The target is a Nudix hydrolase domain-containing protein from Bacteria candidate phyla.

Target sequence: MTVDELVTLTRKRLDVRQRRVVPMGVLVQAAVLIPIVDRGAPYLVFAKRTDRVGHHKGQISFPGGVVDPSDASFLEAALRECEEEIGLPRRAVEPLGVLDDTETVATQFVITPFVGLVREPVAWRPDGGEIERVIEVPWSALTDPGAFRVEMWERDGVRRPVYFYDYQGETVWGATARILKGYLDLITAPTE

Starting minibinder: DEEDEYYYYEEALSEQFWALASLLRRFRRSKDRGDGDNDFFFKKDFRILENFLVFLYKFLEKFR

Predicted complex (target, then binder):
């Protein structure tokens, strides 16, 4: 899979589908960016968050945050947060499309994920107070069956799948893994 | 199952930390602009903080 192939598939498959939209209601709207970078092959960019509680490992997530009233769109919110969190200039991002909305575990937020291509060389500038470091993961590692596992968790009599992606001692899980799985499945699904 | 319940609260807390970080960035931006008239902004900020405290309290009570 080349970067050009991934970009073409991303645009094509997002253009022809109707994405799942979750009505916000009383929920808080958030947006994230899935940045694609070219390192001779496609890589996805994640942020490892600083451990603030001392008993929790820093979480790995896509850059993003809560939508401000001043944002012109959810895409602008994702781009603003990405620039603030990891130093990715908004102009360096070519938006490719938008994925299904994802609800968080406690149903407090609706996350709208966008996919964007980064074509320029960018030196990441993690926000040291909130972001420990930026992690680039090759597409090929995320599509390797050995990286992926599912655990069935039960709460209040309801079983649900929890997805995990492992890369070099780091683990992506929770809402981020649900978003990631949705994108990977979109691209790797057979076509007719 | 107590292990499944622990991971539920851990996932919820990580979501709350993510939202809290976003709130702090918004507060810094608002201070830089000198605009304190956003009542809607205050309500959503309070909800984020309240939810964080509720889940943190439940986690500490359950697993201390």
């Amino acid at each position: 899979m080349t970067v050009d192939e991934l970009v073409t598939l991303t645009r094509k498959r997002l253009d022809v589908r109707q994405r799942r939209v979750v009505p916000m209601g009383v929920l808080v709207q958030a947006a994230v960016l899935i940045p694609i970078v070219d390192r001779g092959a496609p890589y996805l960019v994640f942020a490892k968050r600083t451990d603030r509680v001392g008993h929790h490992k820093g979480q790995i997530s896509f850059p993003g945050g809560v939508v401000d009233p001043s944002d012109a769109s959810f895409l602008e919110a994702a781009l603003r947060e990405c620039e603030e969190e990891i130093g990715l200039p908004r102009r360096a991002v070519e938006p490719l499309g938008v994925l299904d909305d994802t609800e968080t575990v406690a149903t407090q937020f609706v996350i709208t994920p966008f996919v964007g291509l980064v074509r320029e060389p960018v030196a990441w500038r993690p926000d040291g107070g909130e972001i420990e470091r930026v992690i680039e993961v090759p597409w090929s590692a995320l599509t390797d069956p050995g990286a992926f596992r599912v655990e069935m968790w039960e709460r209040d009599g309801v079983r649900r799948p929890v997805y995990f992606y492992d890369y070099q001692g780091e683990t992506v899980w929770g809402a981020t893994a649900r978003i990631l799985k949705g994108y990977l499945d979109l691209i790797t699904a057979p076509t007719e | 199952d107590e292990e499944d319940e622990y991971y539920y609260y851990e996932e919820a807390l990580s979501e709350q930390f993510w939202a809290l970080a976003s709130l702090l960035r918004r507060f810094r931006r608002s201070k830089d602009r000198g605009d304190g008239d956003n009542d809607f902004f205050f309500k959503k900020d309070f909800r984020i903080l309240e939810n964080f405290l509720v889940f943190l309290y439940k986690f500490l009570e359950k697993f201390r």

All structures and binding effects here are predictions from computer-generated interfaces, not measurements.

Does Glu11Asp + Arg33Thr make binding tighter, looser or the same? Looser, by prediction. In the starting design, our first baseline, binder Glu11 forms salt bridges with target Arg160 and Arg178 and hydrogen-bonds to the Ala175 backbone, while binder Arg33 only grazes the target. The shorter aspartate may fall short of those partners, but the variant cannot be placed reliably on the target, so that remains a guess.

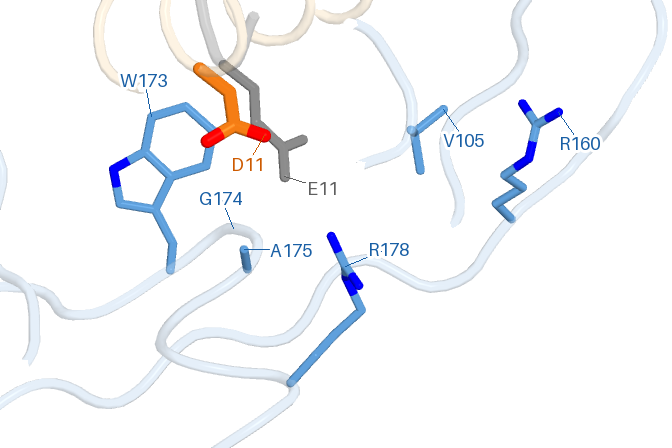
Glu11Asp, with the old side chain in gray, the new one in orange, and target residues including Arg160, Ala175 and Arg178 in blue. Only one of the repeated predictions is pictured each time, with dashes for its possible hydrogen bonds; the description keeps to bonds found in a majority of the models.

Is Tyr7Trp + Arg29Tyr + Phe59Leu likely to harm binding? Yes, it is predicted to. In the baseline, binder Tyr7 rests against target Trp153, binder Arg29 pairs with target Asp68 and Glu84, and binder Phe59 has no lasting contact. Removing a positive charge from that acidic patch is a plausible cost, though no dependable bound structure emerges to check it.

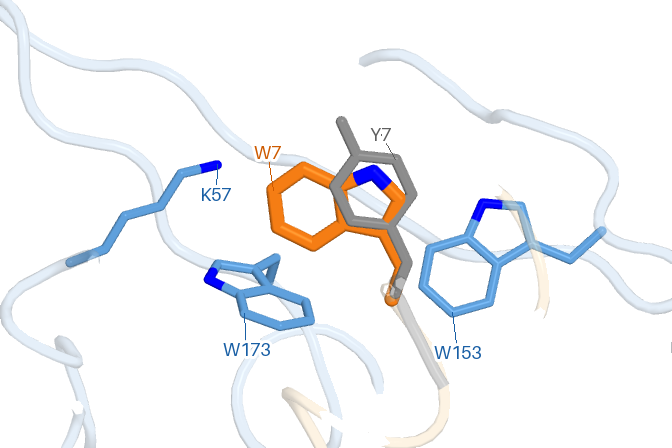
Tyr7Trp with target Lys57, Trp153 and Trp173.

Would you expect Tyr7Asn + Ser14Asn to loosen the binder's hold? No, the modelled hold tightens. Both asparagines inherit the old partners: target Trp153 for binder position 7 and target Gln59 for position 14. Nearby, binder Glu15 gains a hydrogen bond to the backbone of target Ala106, while binder Glu11 loses its bond to target Ala175. That trade does not obviously explain the gain. This variant becomes the baseline.

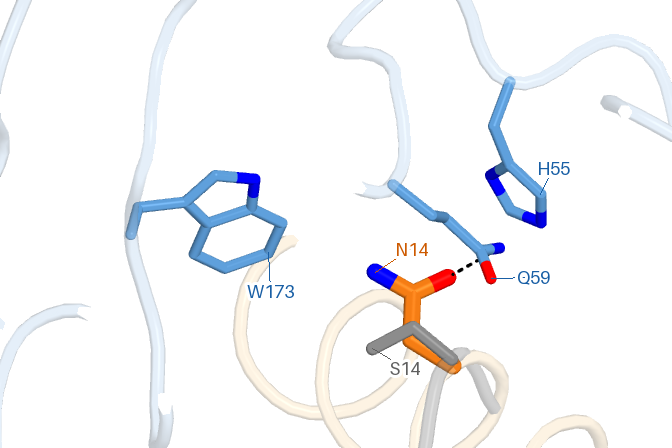
Ser14Asn with target His55, Gln59 and Trp173.

Is Asn14Ser + Phe42Ile likely to gain or lose affinity? Neither: predicted affinity roughly holds, and the baseline stays. The restored serine only brushes target His55 and Gln59, while binder Ile42 lies against target Pro69 as phenylalanine does. This hints that the previous gain does not depend on binder Asn14, although the second mutation clouds the comparison.

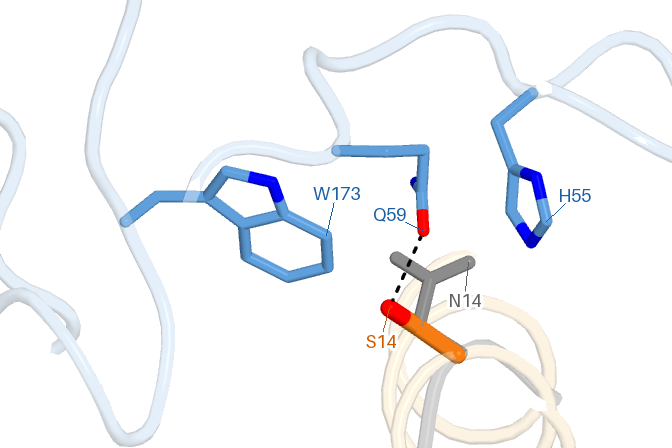
Asn14Ser with target His55, Gln59 and Trp173.

What is the verdict on Glu10Ala + Arg29Ala: tighter, looser or the same? Looser, the prediction says, with no trustworthy placement on the target. Alanine can reproduce neither binder Glu10's hydrogen bond to target His55 and salt bridge to Lys57, nor binder Arg29's bridges to target Asp68 and Glu84. Arg29 has now been replaced in two unsuccessful variants, but never alone.

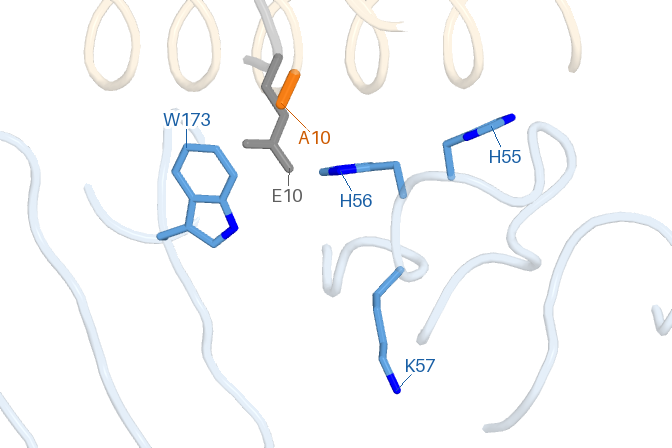
Glu10Ala with target His55, His56, Lys57 and Trp173.

Is Ala12Val + Ala19Leu likely to hurt binding? No, it is predicted to help. Binder Val12 settles against target Ala106, which alanine hardly reaches, and binder Leu19 presents a larger side chain to target Phe109. Burying more nonpolar surface along this loop may outweigh the polar links lost with target Glu154 and Arg155. Both mutations carry forward.

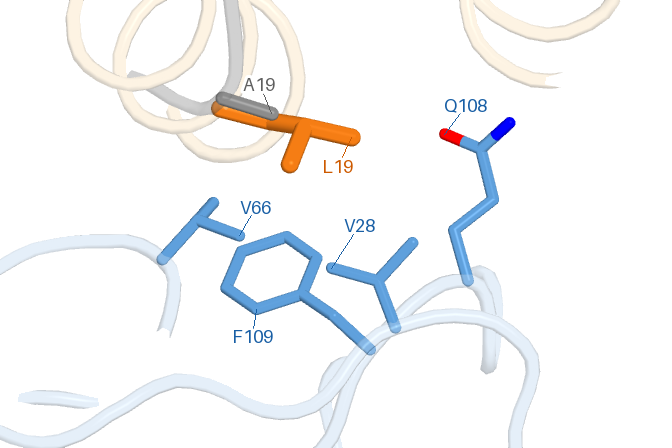
Ala19Leu with target Val28, Val66, Gln108 and Phe109.

Should Asn14Leu + Gln16Trp loosen the hold? No, the computed hold is about the same. Binder Leu14 keeps target Gln59 and adds Trp173, but binder Trp16, like the glutamine it replaces, finds no consistent partner. A large ring presumably offers little unless it has something to lie against. Neither mutation is kept.

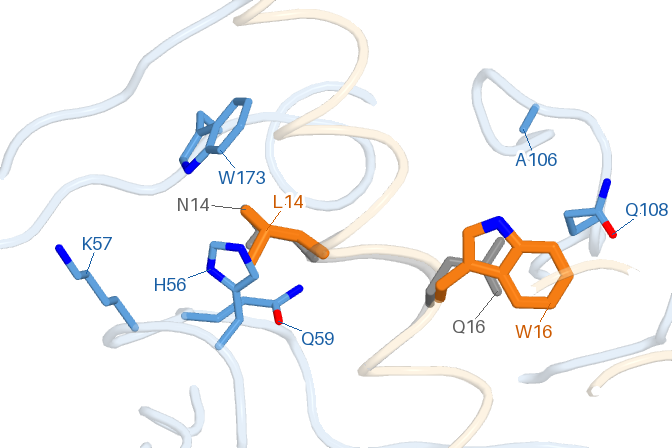
Asn14Leu + Gln16Trp with target Gln59, Ala106, Gln108 and Trp173.

Does Gln16Lys + Phe17Gly gain or lose affinity? Probably neither, as the prediction hardly moves. Binder Lys16 reaches target Thr107, while glycine gives up binder Phe17's contact with target Val53. New hydrogen bonds from binder Tyr6 and Asn7 to target His56 and Lys57 may compensate, or the ring may simply contribute little. The baseline stands.

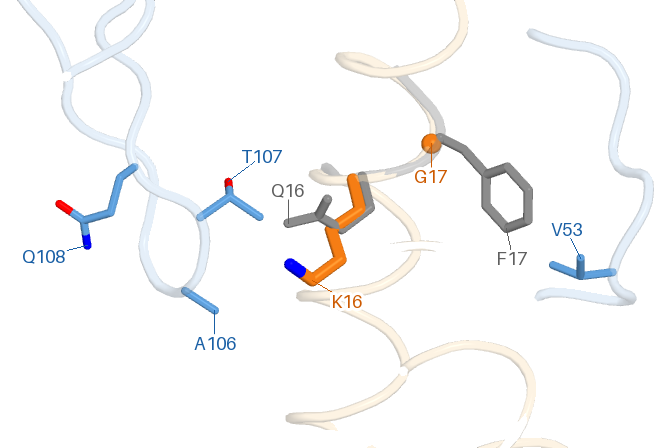
Gln16Lys + Phe17Gly with target Val53, Ala106, Thr107 and Gln108.

Is binding tighter, looser or the same with Leu19Phe + Ser30Asn? Tighter, as modelled. Where binder Leu19 meets only target Phe109, the phenylalanine also reaches target Ala30, Val32, Gly65, Val66 and Ile111, a largely nonpolar pocket suited to an aromatic ring. Binder Asn30 skims target Asp68 and Pro69, where serine makes no regular contact. Pocket filling looks the likelier explanation, but the mutations are not separated. Both enter the baseline.

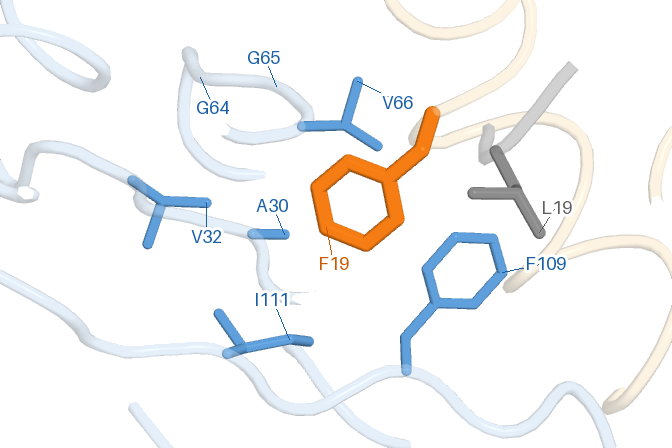
Leu19Phe with target Ala30, Val32, Val66, Phe109 and Ile111.

Is Gln16Glu + Phe19Leu + Lys44Asn likely to be harmful? No, the predicted effect is beneficial, and all three carry forward. Binder Gln16 merely leans on target Thr107, whereas glutamate hydrogen-bonds to target Thr104, Gln108 and the Ala106 backbone. A carboxylate accepts hydrogen bonds through both oxygens, which may suit this loop's donors.

Binder Leu19 covers less of the pocket than phenylalanine but retains target Gly65, Phe109 and Ile111. Binder Asn44 keeps lysine's hydrogen bond to the backbone of target Val26 and drops the one to Leu27. The glutamate is the most visible improvement, and the result does not show that leucine beats phenylalanine.

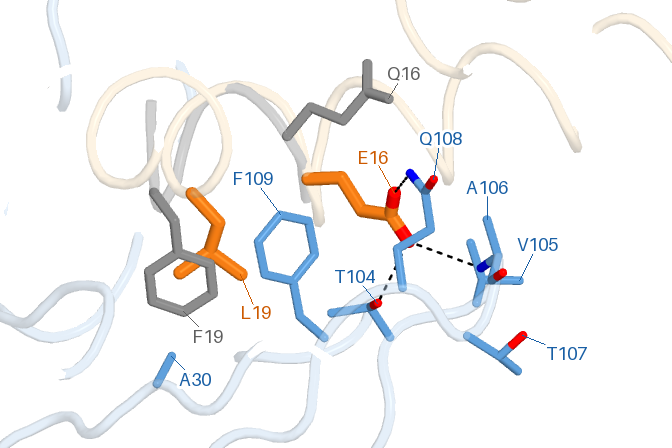
Phe19Leu + Gln16Glu with target Thr104, Ala106, Gln108 and Phe109.

Would you expect Glu11Gln + Phe42Ile to weaken the grip? No, the predicted grip is essentially unchanged. Binder Gln11 loses the salt bridge to target Arg160 and the contact with Trp153, but stays against Val105 and Trp173. Binder position 42 is disengaged either way. The charge at position 11 seems dispensable here, so any harm from the earlier aspartate may reflect its length. The baseline is retained.

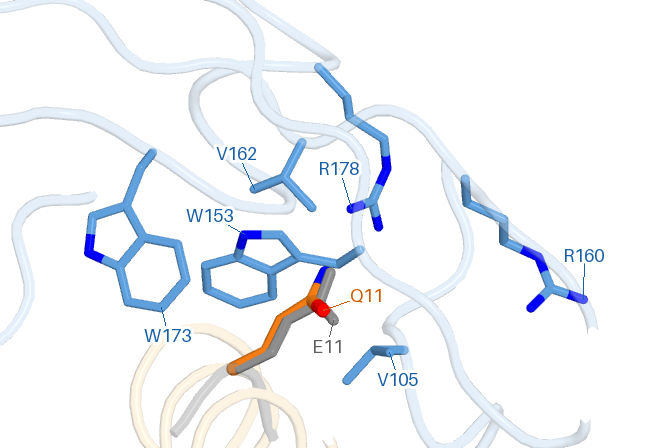
Glu11Gln with target Val105, Trp153, Arg160 and Trp173.

Is Glu16Gln + Leu20Ile + Asn30Ser likely to gain or lose affinity? It is predicted to lose affinity, and is set aside. Binder Gln16 gives up glutamate's hydrogen bonds and only grazes target Gln108. Binder Ile20 loses leucine's contact with target Phe109, and binder Ser30 loses asparagine's hydrogen bond to target Asp68. This fits an important role for glutamate, though any of these losses could contribute.

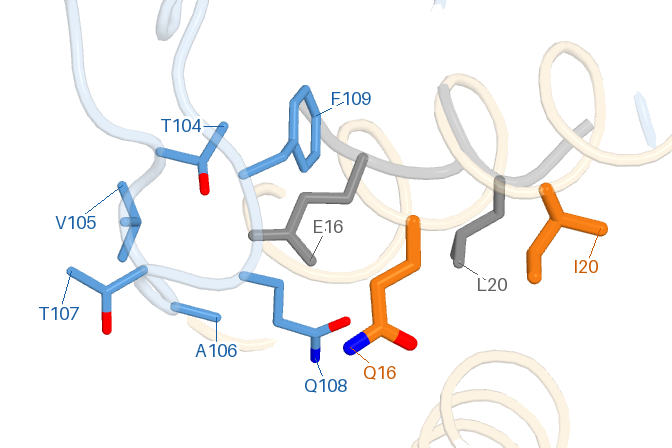
Glu16Gln + Leu20Ile with target Thr104, Ala106, Gln108 and Phe109.

Tighter, looser or the same for Glu11Gln + Trp18Pro? About the same, by prediction. Binder Gln11 keeps its packing without the salt bridge. Proline retains binder Trp18's contact with target Arg49, but loses Ser61 and a hydrogen bond to Gln59. Proline usually strains a helix, so this tolerance is surprising; new contacts from binder Leu23 and Ile48 to target Phe109 may offset the cost. The variant is not adopted.

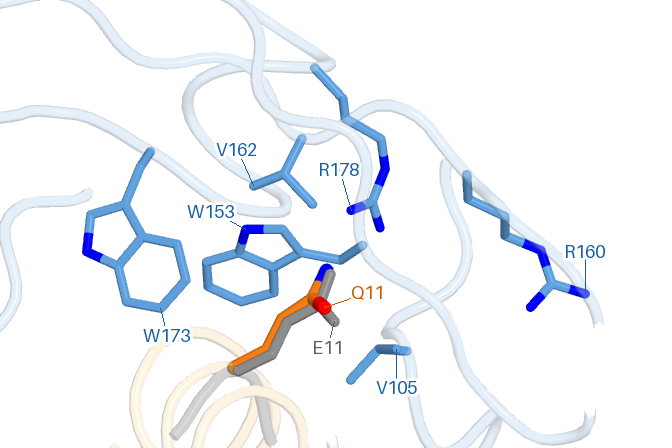
Glu11Gln with target Val105, Trp153, Arg160 and Trp173.

Is Leu13Asn + Leu19Met likely to harm binding? Yes, computed binding weakens, so the baseline stays. Binder position 13 scarcely meets target Gln59 either way, and binder Met19 trades target Gly65 for Ala30 while keeping Phe109 and Ile111. Meanwhile, binder Glu16 loses its packing and hydrogen bond with target Ala106. That disturbance could be responsible, as could asparagine's weaker preference for a helix or methionine's greater flexibility.

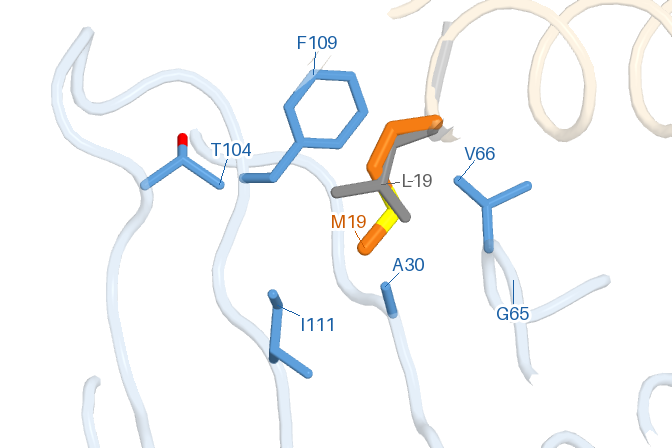
Leu19Met with target Ala30, Gly65, Phe109 and Ile111.

Would Phe41Gln + Tyr57Ala loosen the hold? No, it is predicted to tighten it. Both positions lie on the binder's second helix, and neither aromatic residue steadily engages the target. Binder Gln41 now rests on target Pro69, while binder Ala57 remains uninvolved. Binder Arg25 also loses its salt bridge to target Glu85, so the contacts explain the gain poorly. The pair joins the baseline.

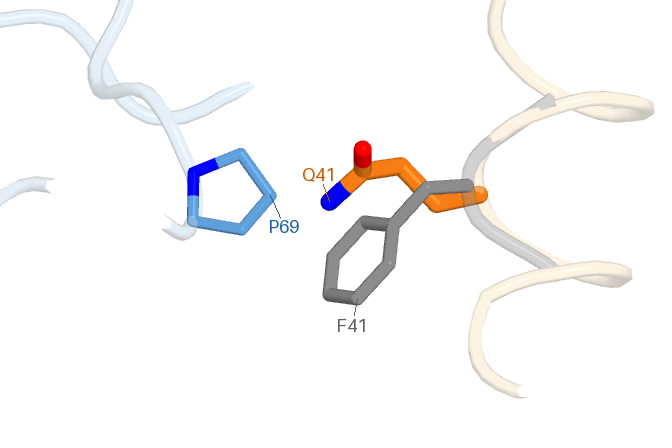
Phe41Gln with target Pro69.

Does Asp4Tyr + Asn44Met stand to gain or lose affinity? Predicted affinity falls. Binder Tyr4 lies against target Glu154 and removes a close pairing of negative charges, which looks helpful. Binder Met44, however, only touches target Val26, where asparagine hydrogen-bonds to the backbone. Losing that bond may outweigh the charge relief, though neither mutation is tested alone.

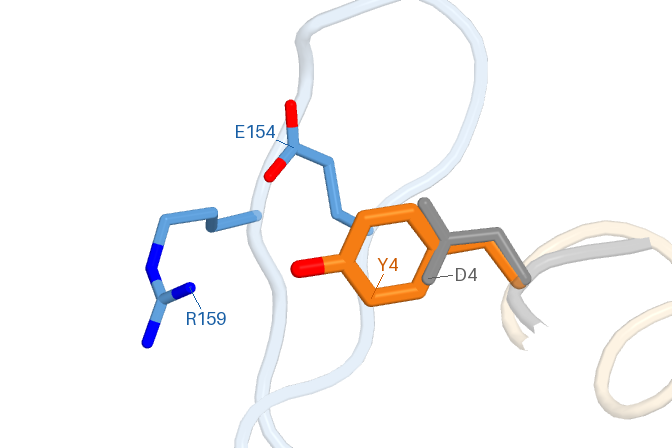
Asp4Tyr with target Glu154 and Arg159.

The best design is therefore the baseline reached with Phe41Gln + Tyr57Ala, and it is predicted to bind far better than the start. Altogether it carries Tyr7Asn + Ala12Val + Ser14Asn + Gln16Glu + Ala19Leu + Ser30Asn + Phe41Gln + Lys44Asn + Tyr57Ala.

Final sequence: DEEDEYNYYEEVLNEEFWLLASLLRRFRRNKDRGDGDNDFQFKNDFRILENFLVFLAKFLEKFR

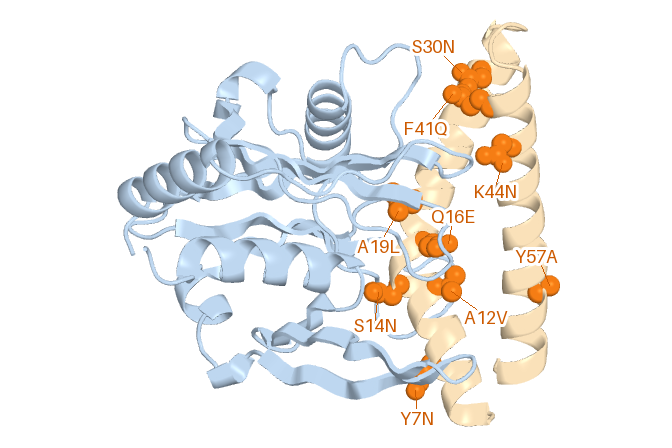
The final complex, with the target in pale blue, the binder in pale orange and side chains that differ from the start as orange spheres.

What does this target want from a binder? Every variant combines mutations, so the lessons are inferences. The predictions favor a first helix that follows the target from Thr104 to Ile111: valine at binder position 12, glutamates at 15 and 16 to accept hydrogen bonds, leucine or phenylalanine at 19, and leucines at 20 and 23 against target Phe109. They also favor keeping binder Arg25 and Arg29 opposite acidic residues, Glu10 beside target His55, and glutamate or glutamine at binder position 11. On the second helix, the favored design sets binder Gln41 against target Pro69 and bonds binder Asn44 to the target backbone.

Bulk alone earns little in these predictions, and the rings at binder positions 17 and 18 appear replaceable. The changes to avoid are those seen in variants with weaker predicted binding, especially stripping the charges at binder positions 10 and 29, shortening position 11, undoing Glu16, and placing methionine at 19 or 44.